Antibody substitutions against an aromatic-ring-hydroxylating dioxygenase domain

The target is the aromatic-ring-hydroxylating dioxygenase alpha subunit C-terminal domain-containing protein from Rhodobacterales.

Target sequence: MLVNSDALFPYPIEPGTRIVPEVTMRFPYRWWLNSELRLTADPEVRAAAFDLICISQDEDPPGTLPTNEEMLARMSGFTLDEWLRLMRRDPSPLHGWELANCGARGIRHYHPVCLRIAQEALSGDATP

Starting antibody Fv, with heavy (HC) and light (LC) chains each numbered sequentially: VH: QVQLQQWGAGLLKPSETLSLTCGVYGEGFKGYSWSWVRQPPGKRLEWIGEINREKRTLYHPSLKSRVTISLDMSKNQFSLNLTSVTAADTAVYFCARFDANEKPGLDPWGQGTLVTVSS VL: DIQMTQSPSFVSASVGDRVTITCRASQGVSDYFAWYQQKPGKAPKLVIYAASKLQSGVPSRFSGSGSGTEFTLTISSLQPEDFATYYCQHSYVYTSFGQGTKLEIK

Modelled complex:
């Protein structure tokens, strides 16, 4: 399937933007606890998914993940084969992630909840 | 209870694109992926690839450059396109459902479609 | 690239016989493993999933065992409808099938 980058969601956080190290993530725990992924996925899939939520906040742009499977495996702490087995599951570790046009960073995965977390962290409302 | 029924053109010339469609009748797409498998005459089954309800595909590495599997949930259909066919692509092509979670295995299968690529 | 090798390639047997078919994977596949039965002109039918679990509607004379790299399918007392070709399959990362074992009436 051909992916037309012009048709993809234009990611609203500019490349090169970083969340400062002192900011903690405002995690929407009620969304997580009630999610299909948390309620139905095997523990290994859930653990990978949660780690990726956190990892995405340190990515460029924040709230995104690469599309390359070998990079995703390394980021998650799995071998490529282990990662690909998890990705055959339903839900998979990337359940709810979509593709976005991230400008100079190219096409990346984003998750609406991870985007919102990143936007809150970048706004004047984030603590400290 | 799920049933799979497949259709598409059965006679192709070299370099054409093979195109098959599988209709999904019964239960929905949650918990499953949707696979294509082929069997050249007198030979073993060859898995081609699959697509799930998140539209994520997984293809056999030997075919990846020529294969596209698509899913249209509004029509309850998934499809196979195989480009640049040769006589080596002559086979019976089956669609099948893969249980990604509870019962890893291909069940049910479509009825099969013989695709012949002329020499 | 996991290769699946079945043995024997061919079995000649009589109704009532006990038959065992083996499948060897070139790498460990845990229990991401299944057996299929195929009759001429028909689609394969799932017999065993998860290495040892019997698919619904399959007679209890069929059983599977093994894990990792070595797997067996056993038919405890052959019936006339059991003469078919049997395929093993892994679904570890990708999916691939063994070359098949043809079970024919003696």
């Amino acid at each position: 399937m051909l992916v037309n980058s012009d048709a993809l969601f234009p990611y609203p956080i500019e490349p090169g933007t970083r969340i400062v190290p002192e900011v903690t993530m405002r995690f929407p725990y009620r969304w997580w606890l009630n999610s299909e992924l948390r309620l139905t996925a095997d523990p290994e899939v859930r653990a990978a998914a949660f780690d990726l939520i956190c990892i995405s906040q340190d990515e460029d742009p924040p709230g995104t993940l690469p599309t390359n499977e070998e990079m995703l495996a390394r980021m998650s702490g799995f071998t490529l084969d282990e990662w690909l087995r998890l990705m055959r599951r339903d839900p998979s570790p990337l359940h709810g992630w979509e593709l976005a046009n991230c400008g100079a960073r190219g096409i990346r995965h984003y998750h609406p909840v991870c985007l919102r977390i990143a936007q809150e962290a970048l706004s004047g409302d984030a603590t400290p | 209870q799920v049933q799979l029924q497949q259709w598409g053109a059965g006679l192709l010339k070299p370099s054409e694109t093979l195109s098959l469609t599988c209709g999904v009748y019964g239960e929905g797409f949650k918990g499953y992926s949707w696979s294509w498998v082929r069997q050249p005459p007198g030979k073993r089954l060859e898995w081609i690839g699959e697509i799930n309800r998140e539209k994520r595909t997984l293809y056999h590495p030997s075919l990846k450059s020529r294969v596209t599997i698509s899913l249209d949930m509004s029509k309850n259909q998934f499809s196979l396109n195989l480009t640049s066919v040769t006589a080596a692509d002559t086979a019976v092509y089956f669609c099948a459902r893969f249980d990604a979670n509870e019962k890893p295995g291909l069940d049910p299968w479509g009825q099969g479609t013989l695709v012949t690529v002329s020499s | 690239d996991i290769q699946m090798t079945q043995s024997p390639s061919f079995v000649s047997a009589s109704v009532g016989d006990r038959v065992t078919i083996t499948c060897r994977a070139s790498q460990g596949v845990s229990d991401y493993f299944a057996w299929y039965q195929q009759k001429p002109g028909k689609a394969p039918k799932l017999v065993i999933y998860a290495a040892s679990k019997l698919q619904s509607g399959v007679p209890s004379r069929f059983s599977g065992s093994g894990s990792g790299t070595e797997f067996t399918l056993t038919i405890s007392s052959l019936q006339p409808e059991d003469f078919a070709t049997y395929y093993c399959q892994h679904s570890y990362v990708y999916t691939s099938f063994g070359q098949g074992t043809k079970l024919e009436i003696k």

Every structure and outcome here comes from computer prediction, and nothing is measured in a laboratory.

What does HC R56W do to the starting design? Result: predicted affinity rises. In CDR-H2, HC Arg56 rests only against the target's Met87. Tryptophan lies across target Glu69, Leu84, Met87 and Arg88 and hydrogen-bonds to Glu69. Its broad ring probably suits this partly nonpolar helical surface while still offering a hydrogen-bond donor. This candidate becomes the baseline, the best design so far.

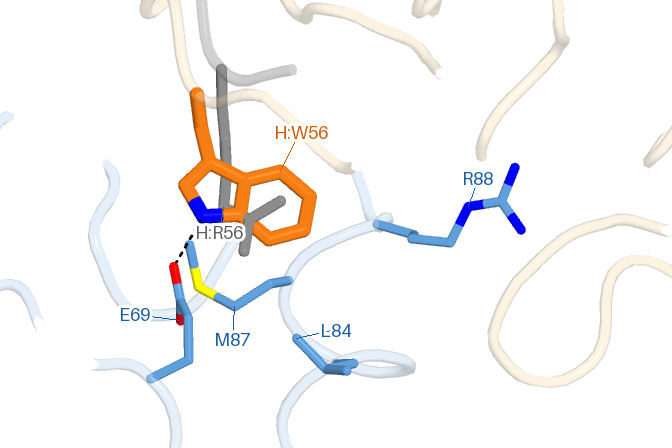
HC R56W beside target Glu69, Leu84, Met87 and Arg88, with the old side chain gray, the new one orange and target residues blue. Here and below, any dashes link polar atoms that lie close in one sampled model; the text follows the consensus of the predictions, so the two can differ.

How does LC Y32D, in CDR-L1, compare? Result: computed binding stays about level. LC Tyr32 only grazes target Arg89, whereas aspartate forms a salt bridge with target Arg85. An exposed charge pair may do little more than repay the cost of shedding water. The baseline keeps its tyrosine.

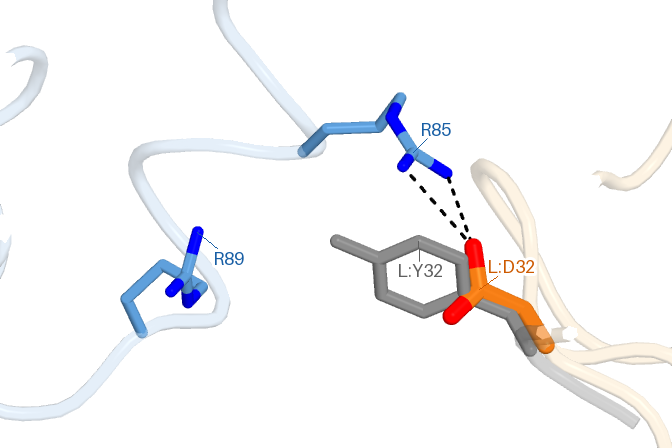
LC Y32D with target Arg85 and Arg89.

What happens with HC R53N/F98M/N101F and LC V93T together? Result: predicted affinity falls steeply, and the candidate is dropped. No reliable pose emerges, so only the old contacts can be read. HC Arg53 makes salt bridges with target Glu36 and Asp90, HC Phe98 packs against target Arg88, and HC Asn101 bonds to the target's Asp90 backbone. LC Val93 touches target Asp81, Leu84 and Arg88. Giving up two salt bridges is a plausible cause, but no substitution is tested alone.

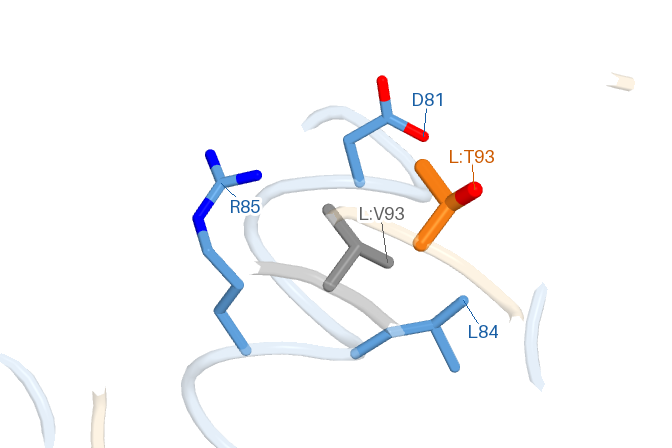
LC V93T with target Asp81, Leu84 and Arg85.

And HC W56V/N101T with LC S91T/Y92F? Result: computed binding goes far down, so the baseline stands. The complex cannot be modelled with confidence. Valine is probably too small to cover the target patch under HC Trp56. The other substitutions alter HC Asn101, bonded to target Asp90, and LC Ser91 and Tyr92, near target Arg88 and Arg85, so they may share the blame.

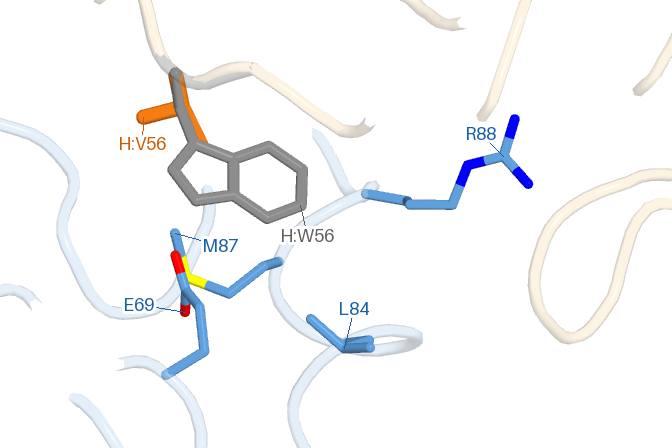
HC W56V laid onto the baseline's pose, with target Glu69, Leu84, Met87 and Arg88.

Where do HC F98Y/P104Y and LC D31N/V93N lead? Result: the predicted affinity rises, and all four enter the baseline. In CDR-L3, LC Asn93 keeps valine's packing on target Asp81 and Leu84 and its backbone bond to target Arg88, while adding a hydrogen bond to Asp81. LC Gln27 now bonds to that aspartate too.

In CDR-H3, HC Tyr98 packs on target Arg88 as phenylalanine does, and HC Tyr104 just reaches target Arg89, where proline has no steady contact. HC Ala100 and Asn101 gain hydrogen bonds to Arg89. LC position 31 has no lasting contact either way. The added polar pairings could explain the gain, though it belongs to the set as a whole.

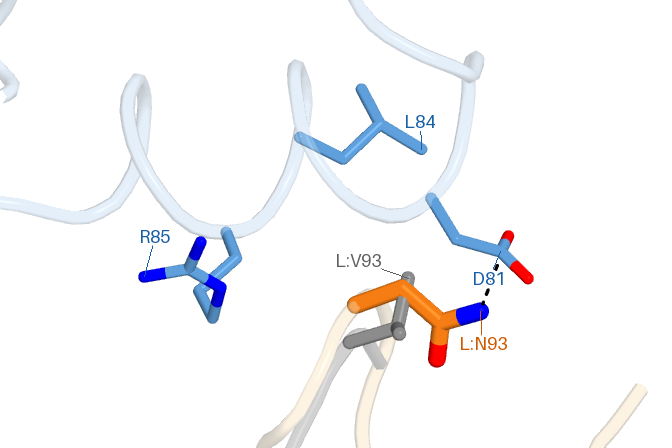
LC V93N with target Asp81, Leu84 and Arg85.

How does the design respond to HC F29L/L58F? Result: computed binding goes down, and neither is kept. HC position 29, in CDR-H1, only brushes target Asp90 with either side chain. HC Phe58 adds target Met87 to leucine's contact with target Arg88, but nearby HC Trp56 loses its hold on target Glu69 and picks up target Leu94. The larger neighbour may be nudging the tryptophan out of place.

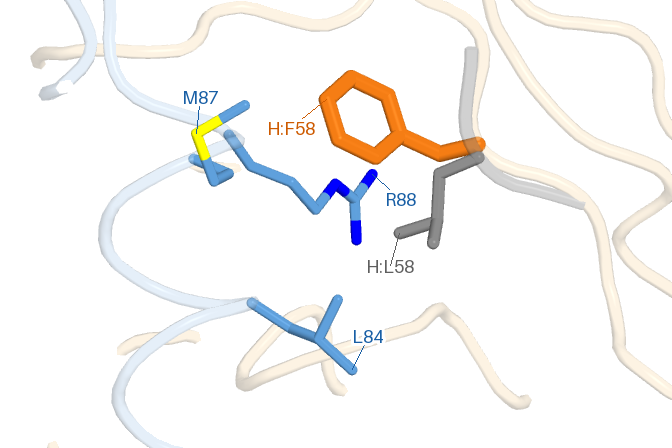
HC L58F with target Leu84, Met87 and Arg88.

What about HC F29Y paired with LC Y32D? Result: predicted affinity rises, making this the new baseline. LC Tyr32, which in this setting packs on target Arg85, gives way to an aspartate that bridges both Arg85 and target Arg89. HC Tyr104 settles against Arg89, although HC Asn101 loses its bond there. LC Ser30 gains a bond to Arg85, and the LC Ser91 backbone gains one to target Arg88. HC Tyr29, like phenylalanine, hardly meets target Asp90.

Earlier, LC Y32D alone reached one arginine and made no clear difference. Reaching two may matter, but the changed surroundings and HC F29Y could both contribute.

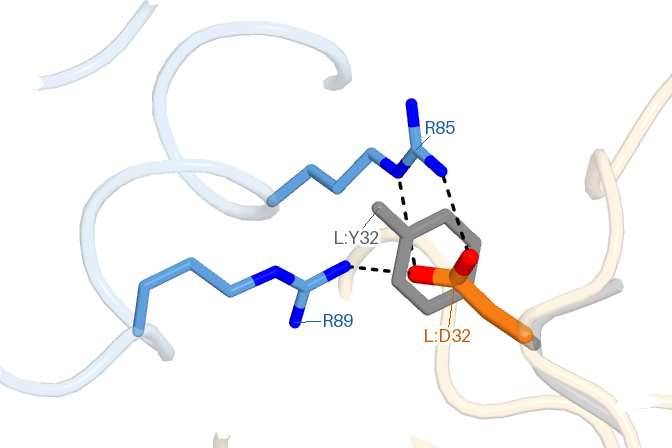
LC Y32D with target Arg85 and Arg89.

What follows from HC E54I/N101H? Result: predicted affinity falls, leaving the baseline unchanged. HC Glu54 hydrogen-bonds to target His95 and the Gly96 backbone. Isoleucine cannot, and packs on target Leu94 instead. HC His101 keeps asparagine's bond to the target's Asp90 backbone but moves its packing from Asp90 to target Thr40. A nonpolar side chain may suit this loop poorly, or the histidine may fit less well. The pair does not separate these possibilities.

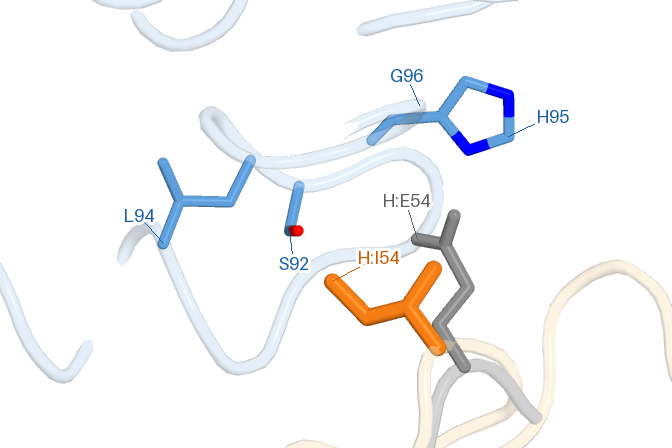
HC E54I with target Ser92, Leu94, His95 and Gly96.

What is the effect of LC Y92W on its own? Result: down goes the computed binding, and tyrosine stays. LC Tyr92 packs against target Asp81 and Arg85, one helical turn apart. Tryptophan keeps only Arg85, and LC Ser30 loses its bond to that arginine. The bulkier ring seems to fit this spot less well.

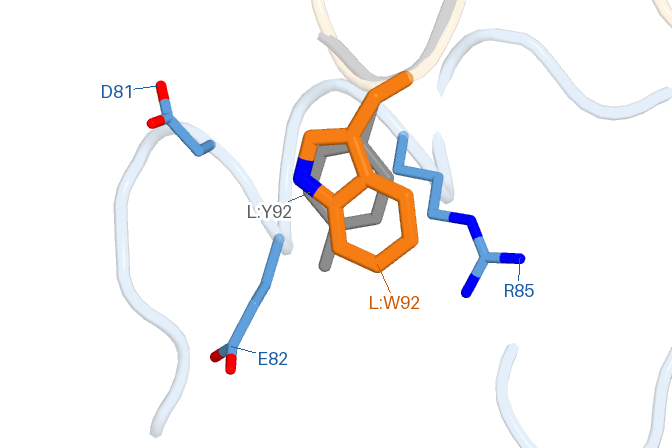
LC Y92W with target Asp81, Glu82 and Arg85.

How does a candidate with HC W56R/Y98R/Y104P and LC D32E fare? Result: its predicted affinity falls, and it is set aside. HC Arg56 leaves tryptophan's patch to bond with target His109 and the backbone of target Leu94 and Trp97. HC Arg98 keeps tyrosine's packing on target Arg88 and bonds to its backbone, but brings two positive charges together. HC Pro104 gives up the contact with target Arg89, and LC Glu32 bridges only target Arg85. The new hydrogen bonds apparently do not offset these combined changes.

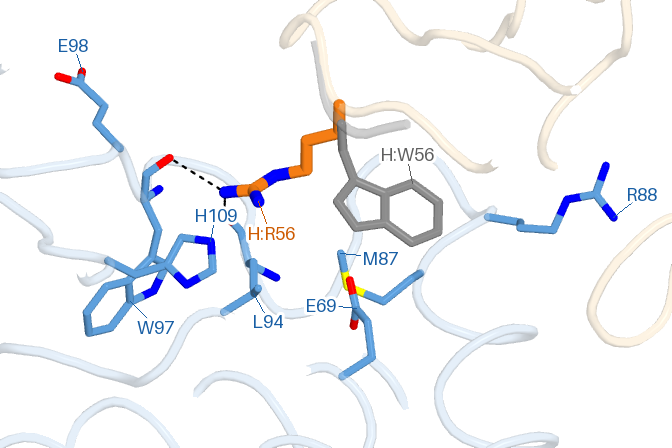
HC W56R with target Glu69, Met87, Arg88, Leu94, Trp97, Glu98 and His109.

What comes of HC G31A with LC Y94R? Result: computed binding goes down, so both are discarded. Alanine at HC position 31 preserves glycine's backbone bond to target Asp90. LC Arg94 likewise retains a backbone bond to target Arg88, but loses tyrosine's packing on target Leu84, while LC Asn93 loses its own bond to Arg88. The visible damage is on the LC side, where a positive charge probably sits poorly beside a leucine and an arginine, though the alanine is not cleared.

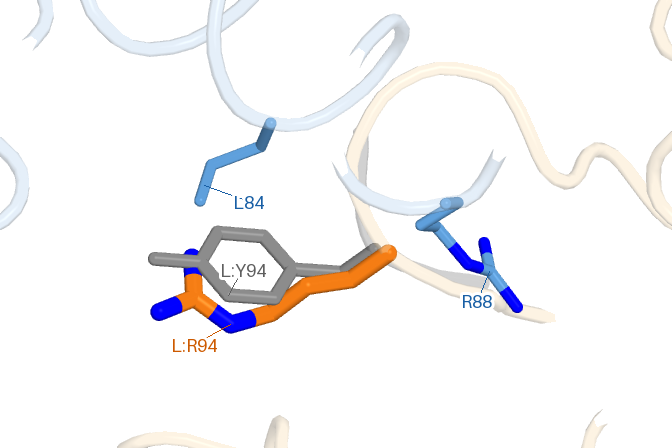
LC Y94R with target Leu84 and Arg88.

What if CDR-H2 takes HC N52I/W56N? Result: there is a large fall in predicted affinity, and the baseline holds. HC position 52 trades a faint touch on target Met87 for one on target Arg89. HC Asn56 merely skims target Met87 and Ser92, leaving tryptophan's patch largely uncovered. HC Glu54 also loses contacts with target His95 and Gly96, and HC Leu58 leaves target Leu84. The large ring may help seat the whole loop.

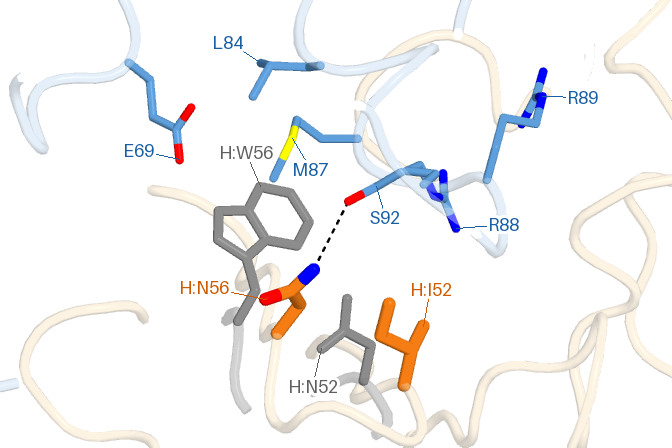
HC N52I/W56N with target Glu69, Leu84, Met87, Arg88, Arg89 and Ser92.

And if the same loop takes HC E54R/W56M? Result: computed binding goes down sharply, and neither substitution is retained. HC Arg54 hardly reaches target His95 and lacks glutamate's hydrogen bonds. HC Met56 makes only glancing contact with target Met87, Leu94 and His109, and HC Leu58 again leaves target Leu84. A flexible hydrophobic chain seems a poor stand-in for the flat ring, although the charge reversal may also hurt.

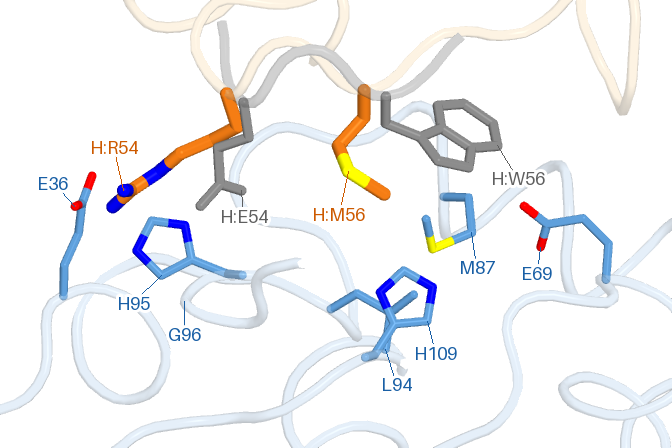
HC E54R/W56M with target Glu36, Glu69, Met87, Leu94, His95, Gly96 and His109.

What does LC S91D do in CDR-L3? Result: predicted affinity falls, so serine remains. Both residues bond to target Arg88 through their backbone, and aspartate gains no salt bridge. Contacts shift elsewhere: HC Ala100 engages target Asp90 and HC Tyr104 bonds to target Asp42, while HC Asn101 stops packing on Asp90 and LC Ser30 releases target Arg85. These exchanges give no clear explanation, but an unpaired charge at an interface can be costly.

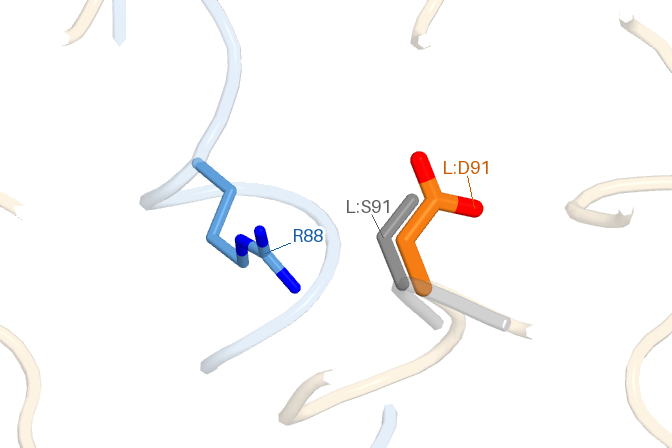
LC S91D with target Arg88.

What difference does HC E54N make? Result: computed binding is essentially unchanged, and the baseline keeps glutamate. Asparagine only brushes target His95, without glutamate's hydrogen bonds to His95 and Gly96. Those bonds therefore seem dispensable, and their loss alone is unlikely to explain the earlier candidates with isoleucine or arginine here.

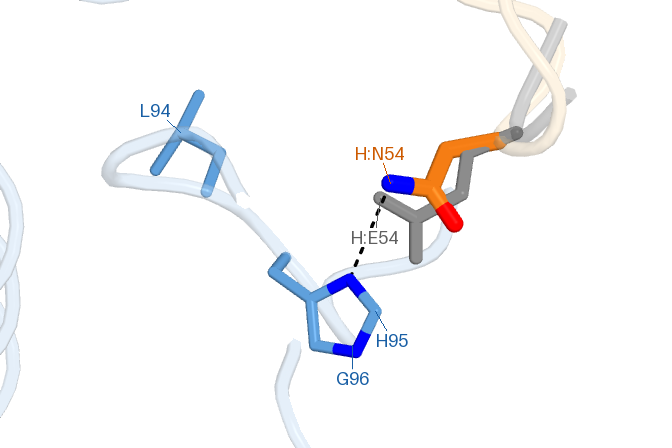
HC E54N with target Leu94, His95 and Gly96.

The best design overall carries HC F29Y/R56W/F98Y/P104Y and LC D31N/Y32D/V93N. Its predicted affinity is far above that of the start, and its interface is modelled with confidence.

Final sequence: VH: QVQLQQWGAGLLKPSETLSLTCGVYGEGYKGYSWSWVRQPPGKRLEWIGEINREKWTLYHPSLKSRVTISLDMSKNQFSLNLTSVTAADTAVYFCARYDANEKYGLDPWGQGTLVTVSS VL: DIQMTQSPSFVSASVGDRVTITCRASQGVSNDFAWYQQKPGKAPKLVIYAASKLQSGVPSRFSGSGSGTEFTLTISSLQPEDFATYYCQHSYNYTSFGQGTKLEIK

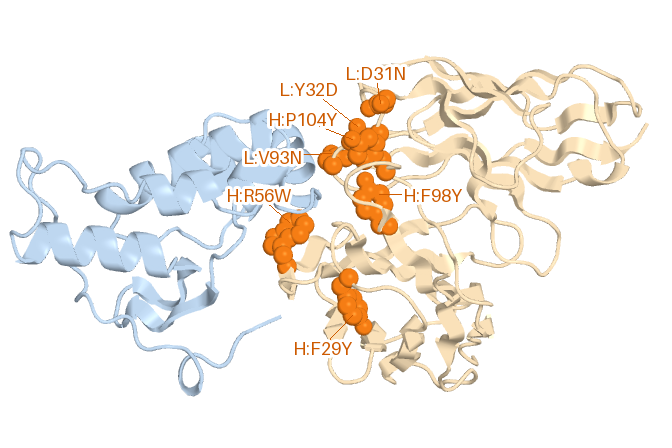
The final complex, with the target pale blue, the binder pale orange and side chains that differ from the start as orange spheres.

So what does this target want from a binder? The predictions favor a grip on its helix from Asp81 to Arg88 and on the loop that follows. The clearest preference is for tryptophan at HC 56, covering target Glu69, Leu84, Met87 and Arg88, with leucine beside it at HC 58.

Target Arg88 is the hub, held by a salt bridge from HC Glu50, the ring of HC Tyr98 and hydrogen bonds from LC Ser91, Asn93, Tyr94 and Thr95. The favored design meets target Arg85 and Arg89 with a short acid at LC 32 and tyrosines at LC 92 and HC 104. It offers target Asp81 the amides of LC Gln27 and Asn93. HC Lys30 and Arg53 pair with target Glu36, while Arg53 and HC Asn101 hold target Asp90. HC 54 accepts either glutamate or asparagine.

The predictions argue against replacing HC Trp56, enlarging LC Tyr92 or putting an acid at LC 91. On weaker evidence from combined substitutions, they also discourage extra bulk at HC 58, removing the charge at HC 53, and placing arginine at HC 98 or LC 94, next to the target's own Arg88.